User: The target is the WVELL protein from Jeotgalibacillus.

Target sequence: MMDHQRDELIQLLRSKDTNISYEKAGMLIDLLKEDFEATYAKAGYEYQGQEMAQRVVEQWIQSYGGRIHEIAAMNERYAAILSGDDDVKQ

Starting nanobody, numbered sequentially: DVQLVESGGGLVQAGGSLRVSCAASGRTFLILTMGWFRQAPGKEREFVAAISMADGDTYYADSVKGRFTISRDSAKNTVYLQMNSLKPEDTAVYYCAASLFNLIDAVSNRRNWVYWGQGTQVTVSS

Computed backbone of the complex, before any changes:
């Protein structure tokens, strides 16, 4: 089953950075969701579900999506995704 | 995890100036908005100023407009509050705060401010 919310975020990111592949955008979105959830939980606030996750990631992309390479340089996991090979070797 | 540390508080005479700073560390790239709140003894904590970490847009409480300036140094993940024309009524503990939401949403709902510093005392003598 496809996640329409995830696809919406991927398309939004790709509208801000036209050079990012669908697969890399998906990996960044998945990592962003993981990081937002972990950060919110460590602050001691109740996680408000998938709608909150969608909203904060969407706002992040609208704010930083066009500068993703600058922002990713601050975090090695994000930088690795951007520099990684799109081809999967068997 | 995000940590906020304030500095620069102190004692200053009325009409004087003081600059407080807030250094952010940890997963700071997730923060969209930073700001300042203050709390005087016996009063509720109140909003002072906020700045968008993405584009630098600002928003001020009416009580400080024209006297206080919020700014940022993106290279150091540091936010500043320049306080000019200080009055005894500005005496308070000043708290740095951060939001994962954009400027408009952060200013519109105080529940969106989830990270807080320990506070720095500002005292304005008459």

All structures and changes in binding here are predictions, not measurements.

The first trial is F29L+W113K. Binder F29 rests against target I71, M74, N75 and Y78, its backbone hydrogen-bonding to W60, while binder W113 grazes target Y45. Would these mutations strengthen binding?

Reply: No, predicted binding is far weaker, so the starting nanobody remains the reference. No reliable pose emerges, leaving no contacts to show which mutation matters.

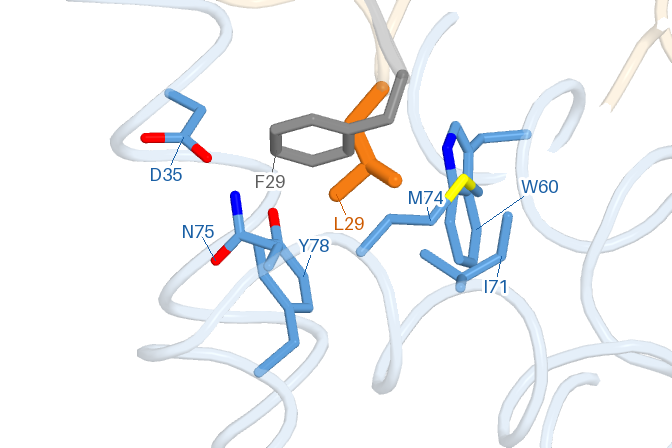
F29L near target W60, I71 and Y78, with the old side chain gray, the new one orange and target residues blue. Throughout, dashed lines are the polar contacts of just the one model drawn; a bond that most other predictions lack is treated as absent in the text.

User: How does L30K+L100F fare against the reference? Binder L30 touches target D35, F36 and T39, and binder L100 touches target F36 and Y40.

Reply: It is predicted to fare worse. K30 hydrogen-bonds to target T39 but leaves D35, while F100 adds target T39 and V56. Binder F29 and Y115 each lose a contact, so the changes may unsettle neighboring residues.

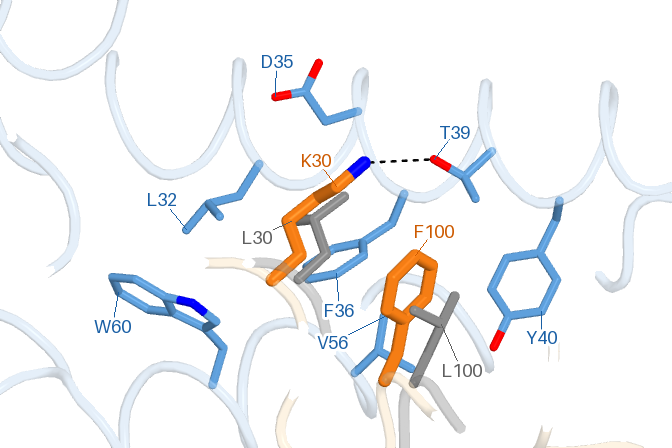
L30K+L100F beside target F36, T39 and Y40.

User: Does L32I+D105M hold on as well? Binder L32 sits against target Q59, W60 and Y64. Binder D105 forms a salt bridge with target R55 and a hydrogen bond with Q59.

Reply: No, its predicted hold is far weaker, with no dependable pose. Methionine cannot form that salt bridge, and isoleucine branches closer to the backbone than leucine; either could matter.

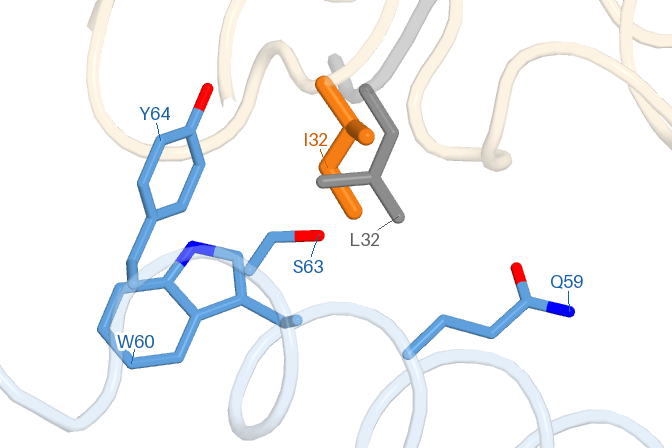
L32I beside target Q59, W60 and Y64.

User: Would F29V+L32W bind more strongly? It replaces the binder's contacts with target I71 and Y78 at 29, and Q59, W60 and Y64 at 32.

Reply: No, binding is expected to weaken sharply, and the pose is unresolved. Tryptophan may be too bulky for the leucine's space, though valine also removes contact surface.

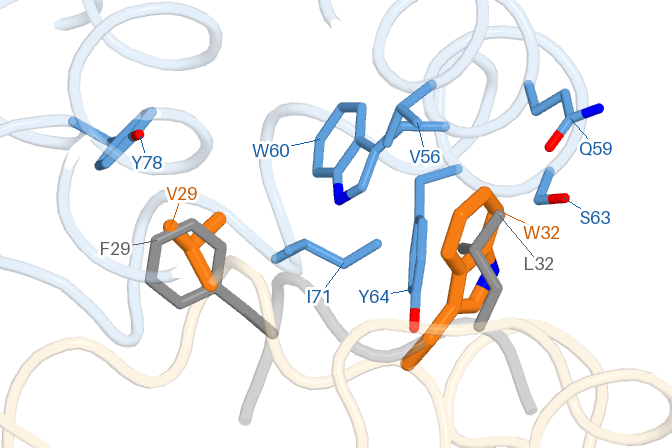
F29V+L32W among target W60, Y64 and Y78.

User: How does L30Y+F101L compare? Binder L30 lies on target D35, F36 and T39, and binder F101 on target M52, R55 and V56.

Reply: It fares worse in the prediction. Y30 gains a hydrogen bond to target D35 but leaves T39, and L101 reaches only target V56. The smaller side chain at 101 may cover too little of that helix.

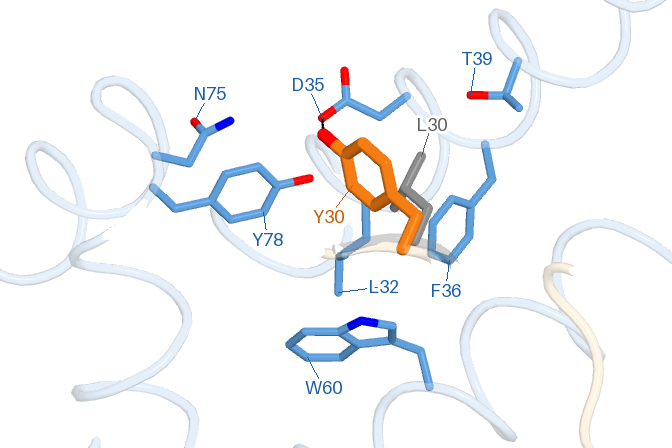
L30Y beside target D35, F36 and T39.

User: Does F29Y+N102K keep its grip? Binder F29 touches target I71, M74, N75 and Y78. Binder N102 leans on target Q59 and hydrogen-bonds to it through the backbone.

Reply: Yes, predicted binding is about equal, and the reference stays. Y29 gives up target I71 but hydrogen-bonds to D35 and N75, perhaps an even trade. K102 keeps the backbone bond, which needs no particular side chain.

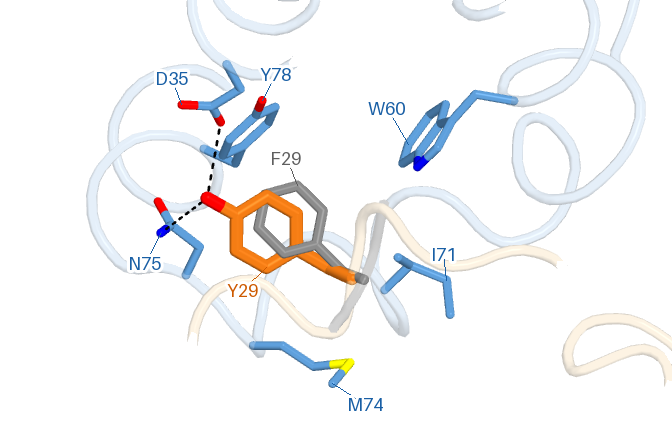
F29Y near target D35, N75 and Y78.

User: Would L32W+A54Q improve binding? Binder L32 contacts target Q59, W60 and Y64, and binder A54, in CDR2, touches target S63.

Reply: No, predicted binding drops steeply, without a trustworthy pose. Both L32W variants behave this way, which suggests crowding at 32 and leaves the effect of A54Q unknown.

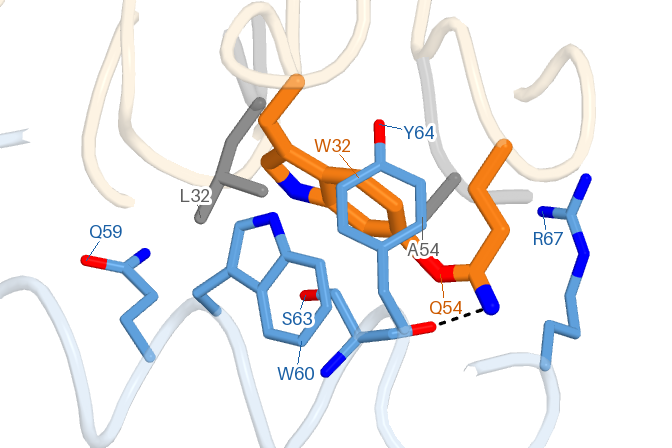
L32W+A54Q beside target W60, S63 and Y64.

User: How does F29V+L30D fare? These CDR1 residues cover target I71, M74, N75 and Y78, and D35, F36 and T39, respectively.

Reply: About equally, by prediction. V29 keeps all but target M74, while D30 makes only glancing contact. New contacts from binder R27 and V114 may compensate. Valine can evidently fit at 29, pointing further toward L32W in their earlier pairing.

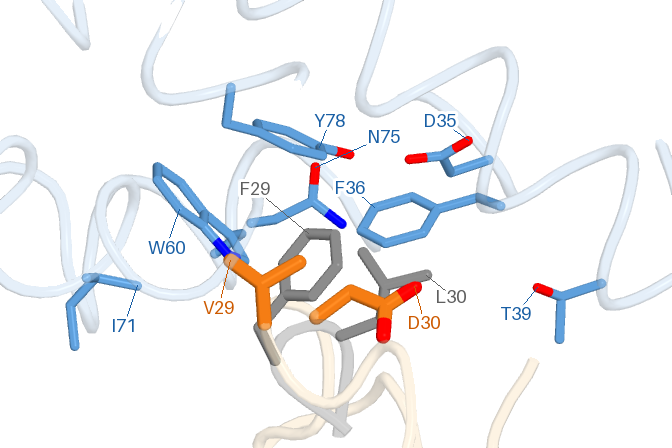
F29V+L30D near target D35, I71 and Y78.

User: Does L100F+V114L hold on as well? In CDR3, L100 touches target F36 and Y40, and V114 touches target Y40 and Y45.

Reply: Yes, the modelled hold is much the same. Both leave target Y40, but F100 gains T39 and V56, and L114 gains A43. These hydrophobic swaps seem to shuffle contacts without net benefit.

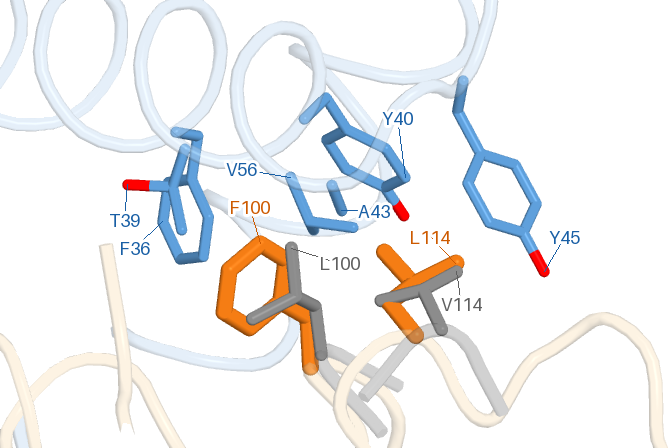
L100F+V114L beside target F36, A43 and Y45.

User: Would R27K+F101W strengthen binding? Binder R27 hydrogen-bonds to target T39, and binder F101 lies across target M52, R55 and V56.

Reply: Yes, predicted binding is stronger, and this becomes the reference. K27 forms a salt bridge with target D35. W101 keeps the phenylalanine's contacts, adds target Q59 and hydrogen-bonds to Y40. A larger ring with a hydrogen-bond donor plausibly suits this spot, though either mutation could supply the gain.

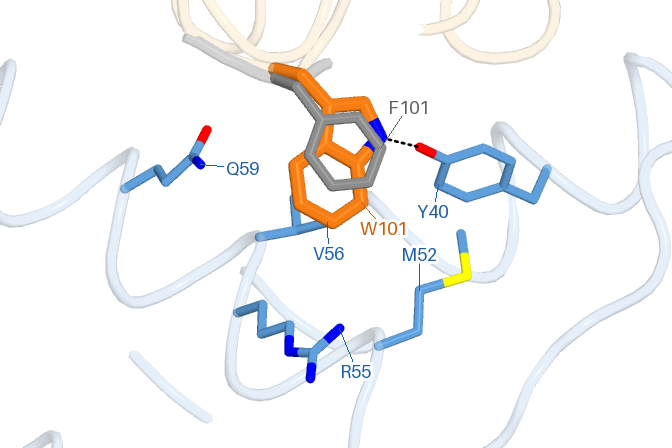
F101W among target Y40, M52, R55 and V56.

User: How does F29P+I104E compare with that reference? Binder F29 now touches target M74, N75 and Y78, while binder I104 has no lasting contact.

Reply: It is predicted to fare better and is carried forward. P29 keeps the backbone bond to target W60 and swaps M74 for I71. E104 makes no stable contact, and binder K27 loses its salt bridge. The contacts don't explain the gain.

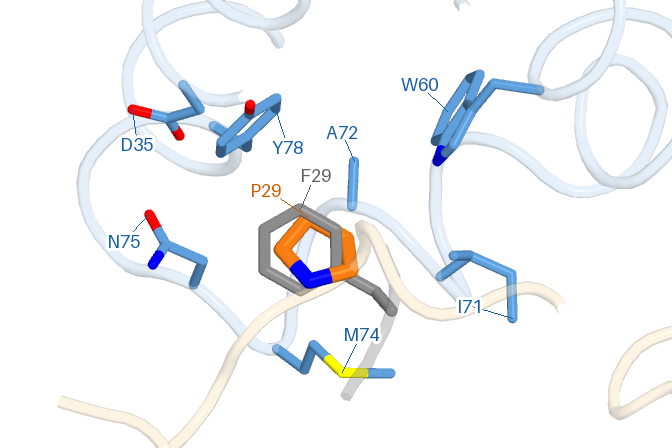
F29P near target W60, I71 and Y78.

User: Does R111K+Y115T hold on as well? Binder R111 brushes target Y40 and Y45, while binder Y115 rests on target T39 and hydrogen-bonds to it.

Reply: No, its predicted hold is weaker. K111 only skims target Y45, and T115 loses steady contact. Either loss might contribute, but this pair cannot separate them.

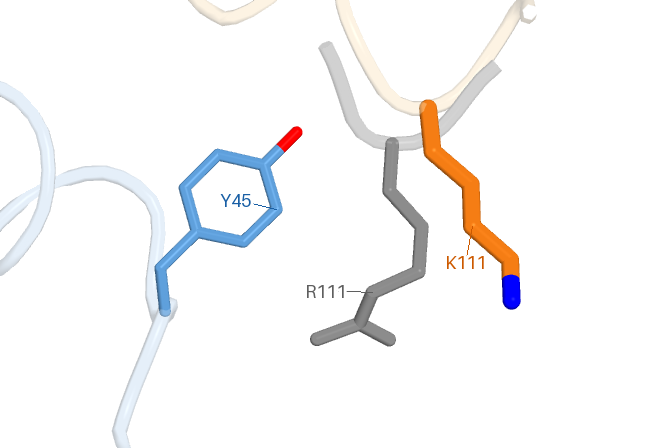
R111K beside target Y45.

User: Would L100Q+D105S bind more tightly? Binder L100 now touches target F36 and T39, and binder D105 pairs with target R55 and Q59.

Reply: No, binding is expected to weaken. Q100 keeps both contacts but puts a polar group against an aromatic ring. S105 retains the hydrogen bond to target Q59 without the salt bridge to R55, a likely cost.

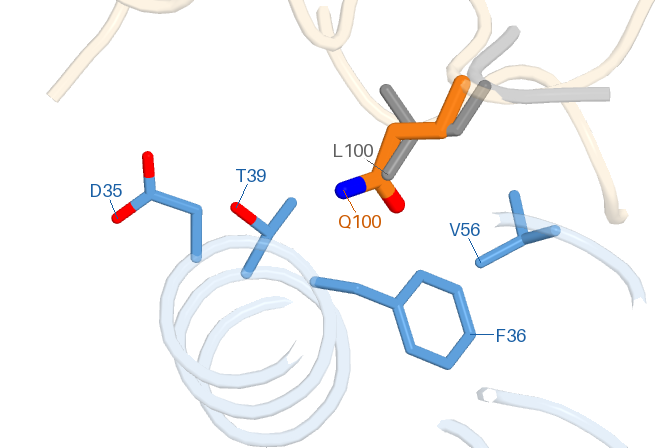
L100Q beside target F36 and T39.

User: How does N102W+W113P fare? Binder N102 contacts target Q59, and binder W113 lightly touches target Y45.

Reply: Far worse in the prediction, and the pose shifts. W102 lies on target F36, Y40, A43 and Y45 and hydrogen-bonds to T39, while P113 has no steady partner. Binder P29 loses target W60, I71 and Y78. Added bulk or a proline-distorted CDR3 could be displacing the binder.

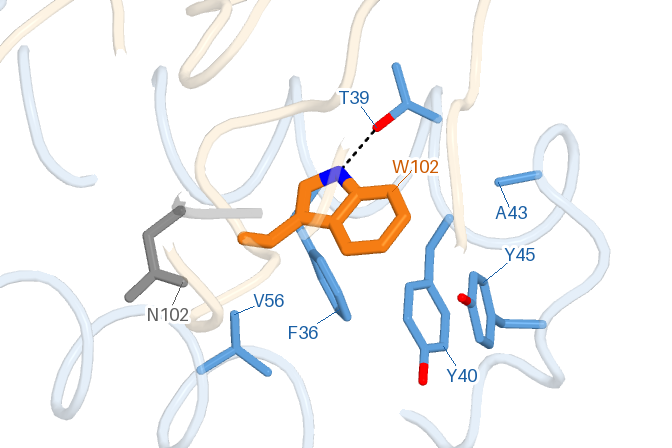
N102W near target F36, Y40 and Y45, with the old binder laid onto the variant's pose.

User: Does P29M+L30S keep its hold? Binder P29 touches target I71, N75 and Y78, and binder L30 now touches only target D35.

Reply: No, the computed hold is far weaker. M29 trades target N75 for packing against W60 and A72, and S30 merely grazes W60. Lost packing at 30 is an incomplete explanation, since L30D was tolerated in another background.

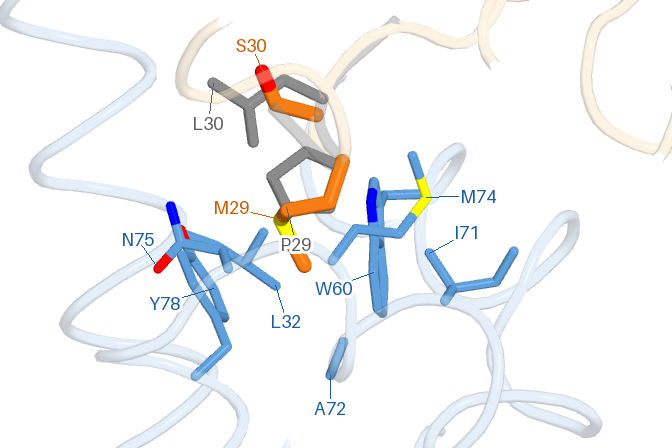
P29M+L30S near target W60, A72 and Y78.

User: Would T28R+L32G strengthen binding? Binder T28 brushes target M74, and binder L32 nestles against target Q59, W60 and Y64.

Reply: No, predicted binding falls sharply. R28 finds no stable partner, and G32 only grazes target Y64. Glycine probably leaves a gap and loosens CDR1.

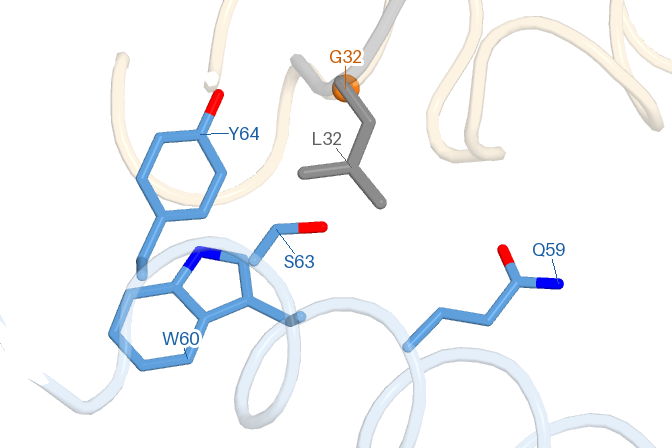
L32G beside target Q59, W60 and Y64.

User: How does P29L+S108T compare? Binder P29 contacts target I71, N75 and Y78, while binder S108 has no consistent contact.

Reply: It is predicted to fare about equally, so the reference stays. L29 trades target I71 for M74, T108 stays off the interface, and binder K27 regains its salt bridge with target D35. Leucine can fit here, which casts suspicion on W113K in the first trial.

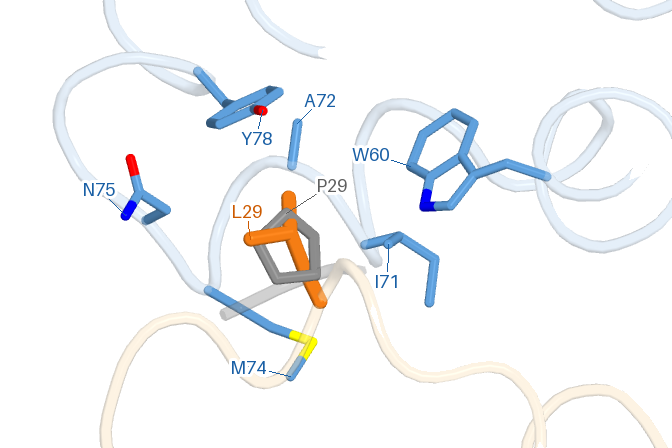
P29L near target M74, N75 and Y78.

User: Does P29L+Y115T hold on as well? Binder P29 again starts against target I71, N75 and Y78, and binder Y115 against target T39.

Reply: Yes, it is predicted to hold even better and becomes the reference. L29 touches target M74, N75 and Y78, and T115 has no lasting contact. Binder K27 regains target D35, and binder L30 regains target F36, which may help. Y115T appears in both a weaker and a stronger variant, so its effect may depend on context.

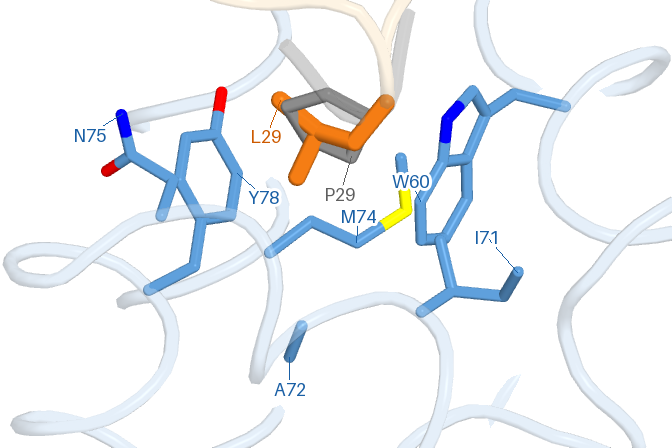
P29L among target W60, M74 and Y78.

User: Would D105W+W113L improve binding? Binder D105 pairs with target R55 and Q59, and the backbone of binder W113 now hydrogen-bonds to target Y45.

Reply: No, predicted binding is far weaker, with no convincing pose. Tryptophan cannot replace the charge at 105. Every variant lacking W113 also ranks far lower, so it may support CDR3's shape, although it is never changed alone.

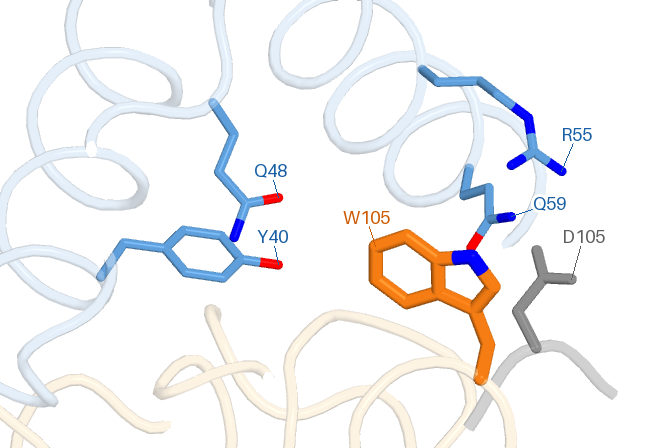
D105W near target R55 and Q59, with the variant laid onto the earlier design's pose.

User: Which design is best overall?

Reply: The current reference, which carries R27K+F29L+F101W+I104E+Y115T. It is predicted to bind far better than the start, with a confidently modelled interface.

Final sequence: DVQLVESGGGLVQAGGSLRVSCAASGKTLLILTMGWFRQAPGKEREFVAAISMADGDTYYADSVKGRFTISRDSAKNTVYLQMNSLKPEDTAVYYCAASLWNLEDAVSNRRNWVTWGQGTQVTVSS

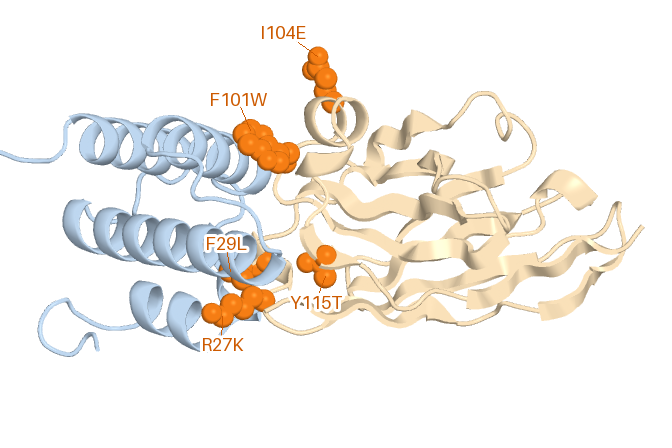
The final complex, with the target pale blue, the binder pale orange and mutated side chains as orange spheres.

User: What does this target want from a binder?

Reply: The predictions favor CDR1 and CDR3 lying against its largely helical surface, though paired mutations make individual assignments tentative.

In CDR1, they favor leucine at 32 against target Q59, W60 and Y64; every variant with a smaller, larger or differently branched residue there ranks far lower. Position 29 is more forgiving, accepting leucine, proline, valine or an aromatic ring near target N75 and Y78 while its backbone bonds to W60. No tested replacement improves on leucine at 30, and lysine at 27 can pair with target D35.

In CDR3, they favor a hydrophobic residue at 100 against target F36, a large aromatic at 101, preferably tryptophan reaching target Y40, and aspartate at 105 opposite target R55. Position 102 should preserve its backbone bond to target Q59, as asparagine and lysine do.

They argue against replacing L32, removing the charge at 105, shrinking 101, or discarding W113 just because it makes so little contact.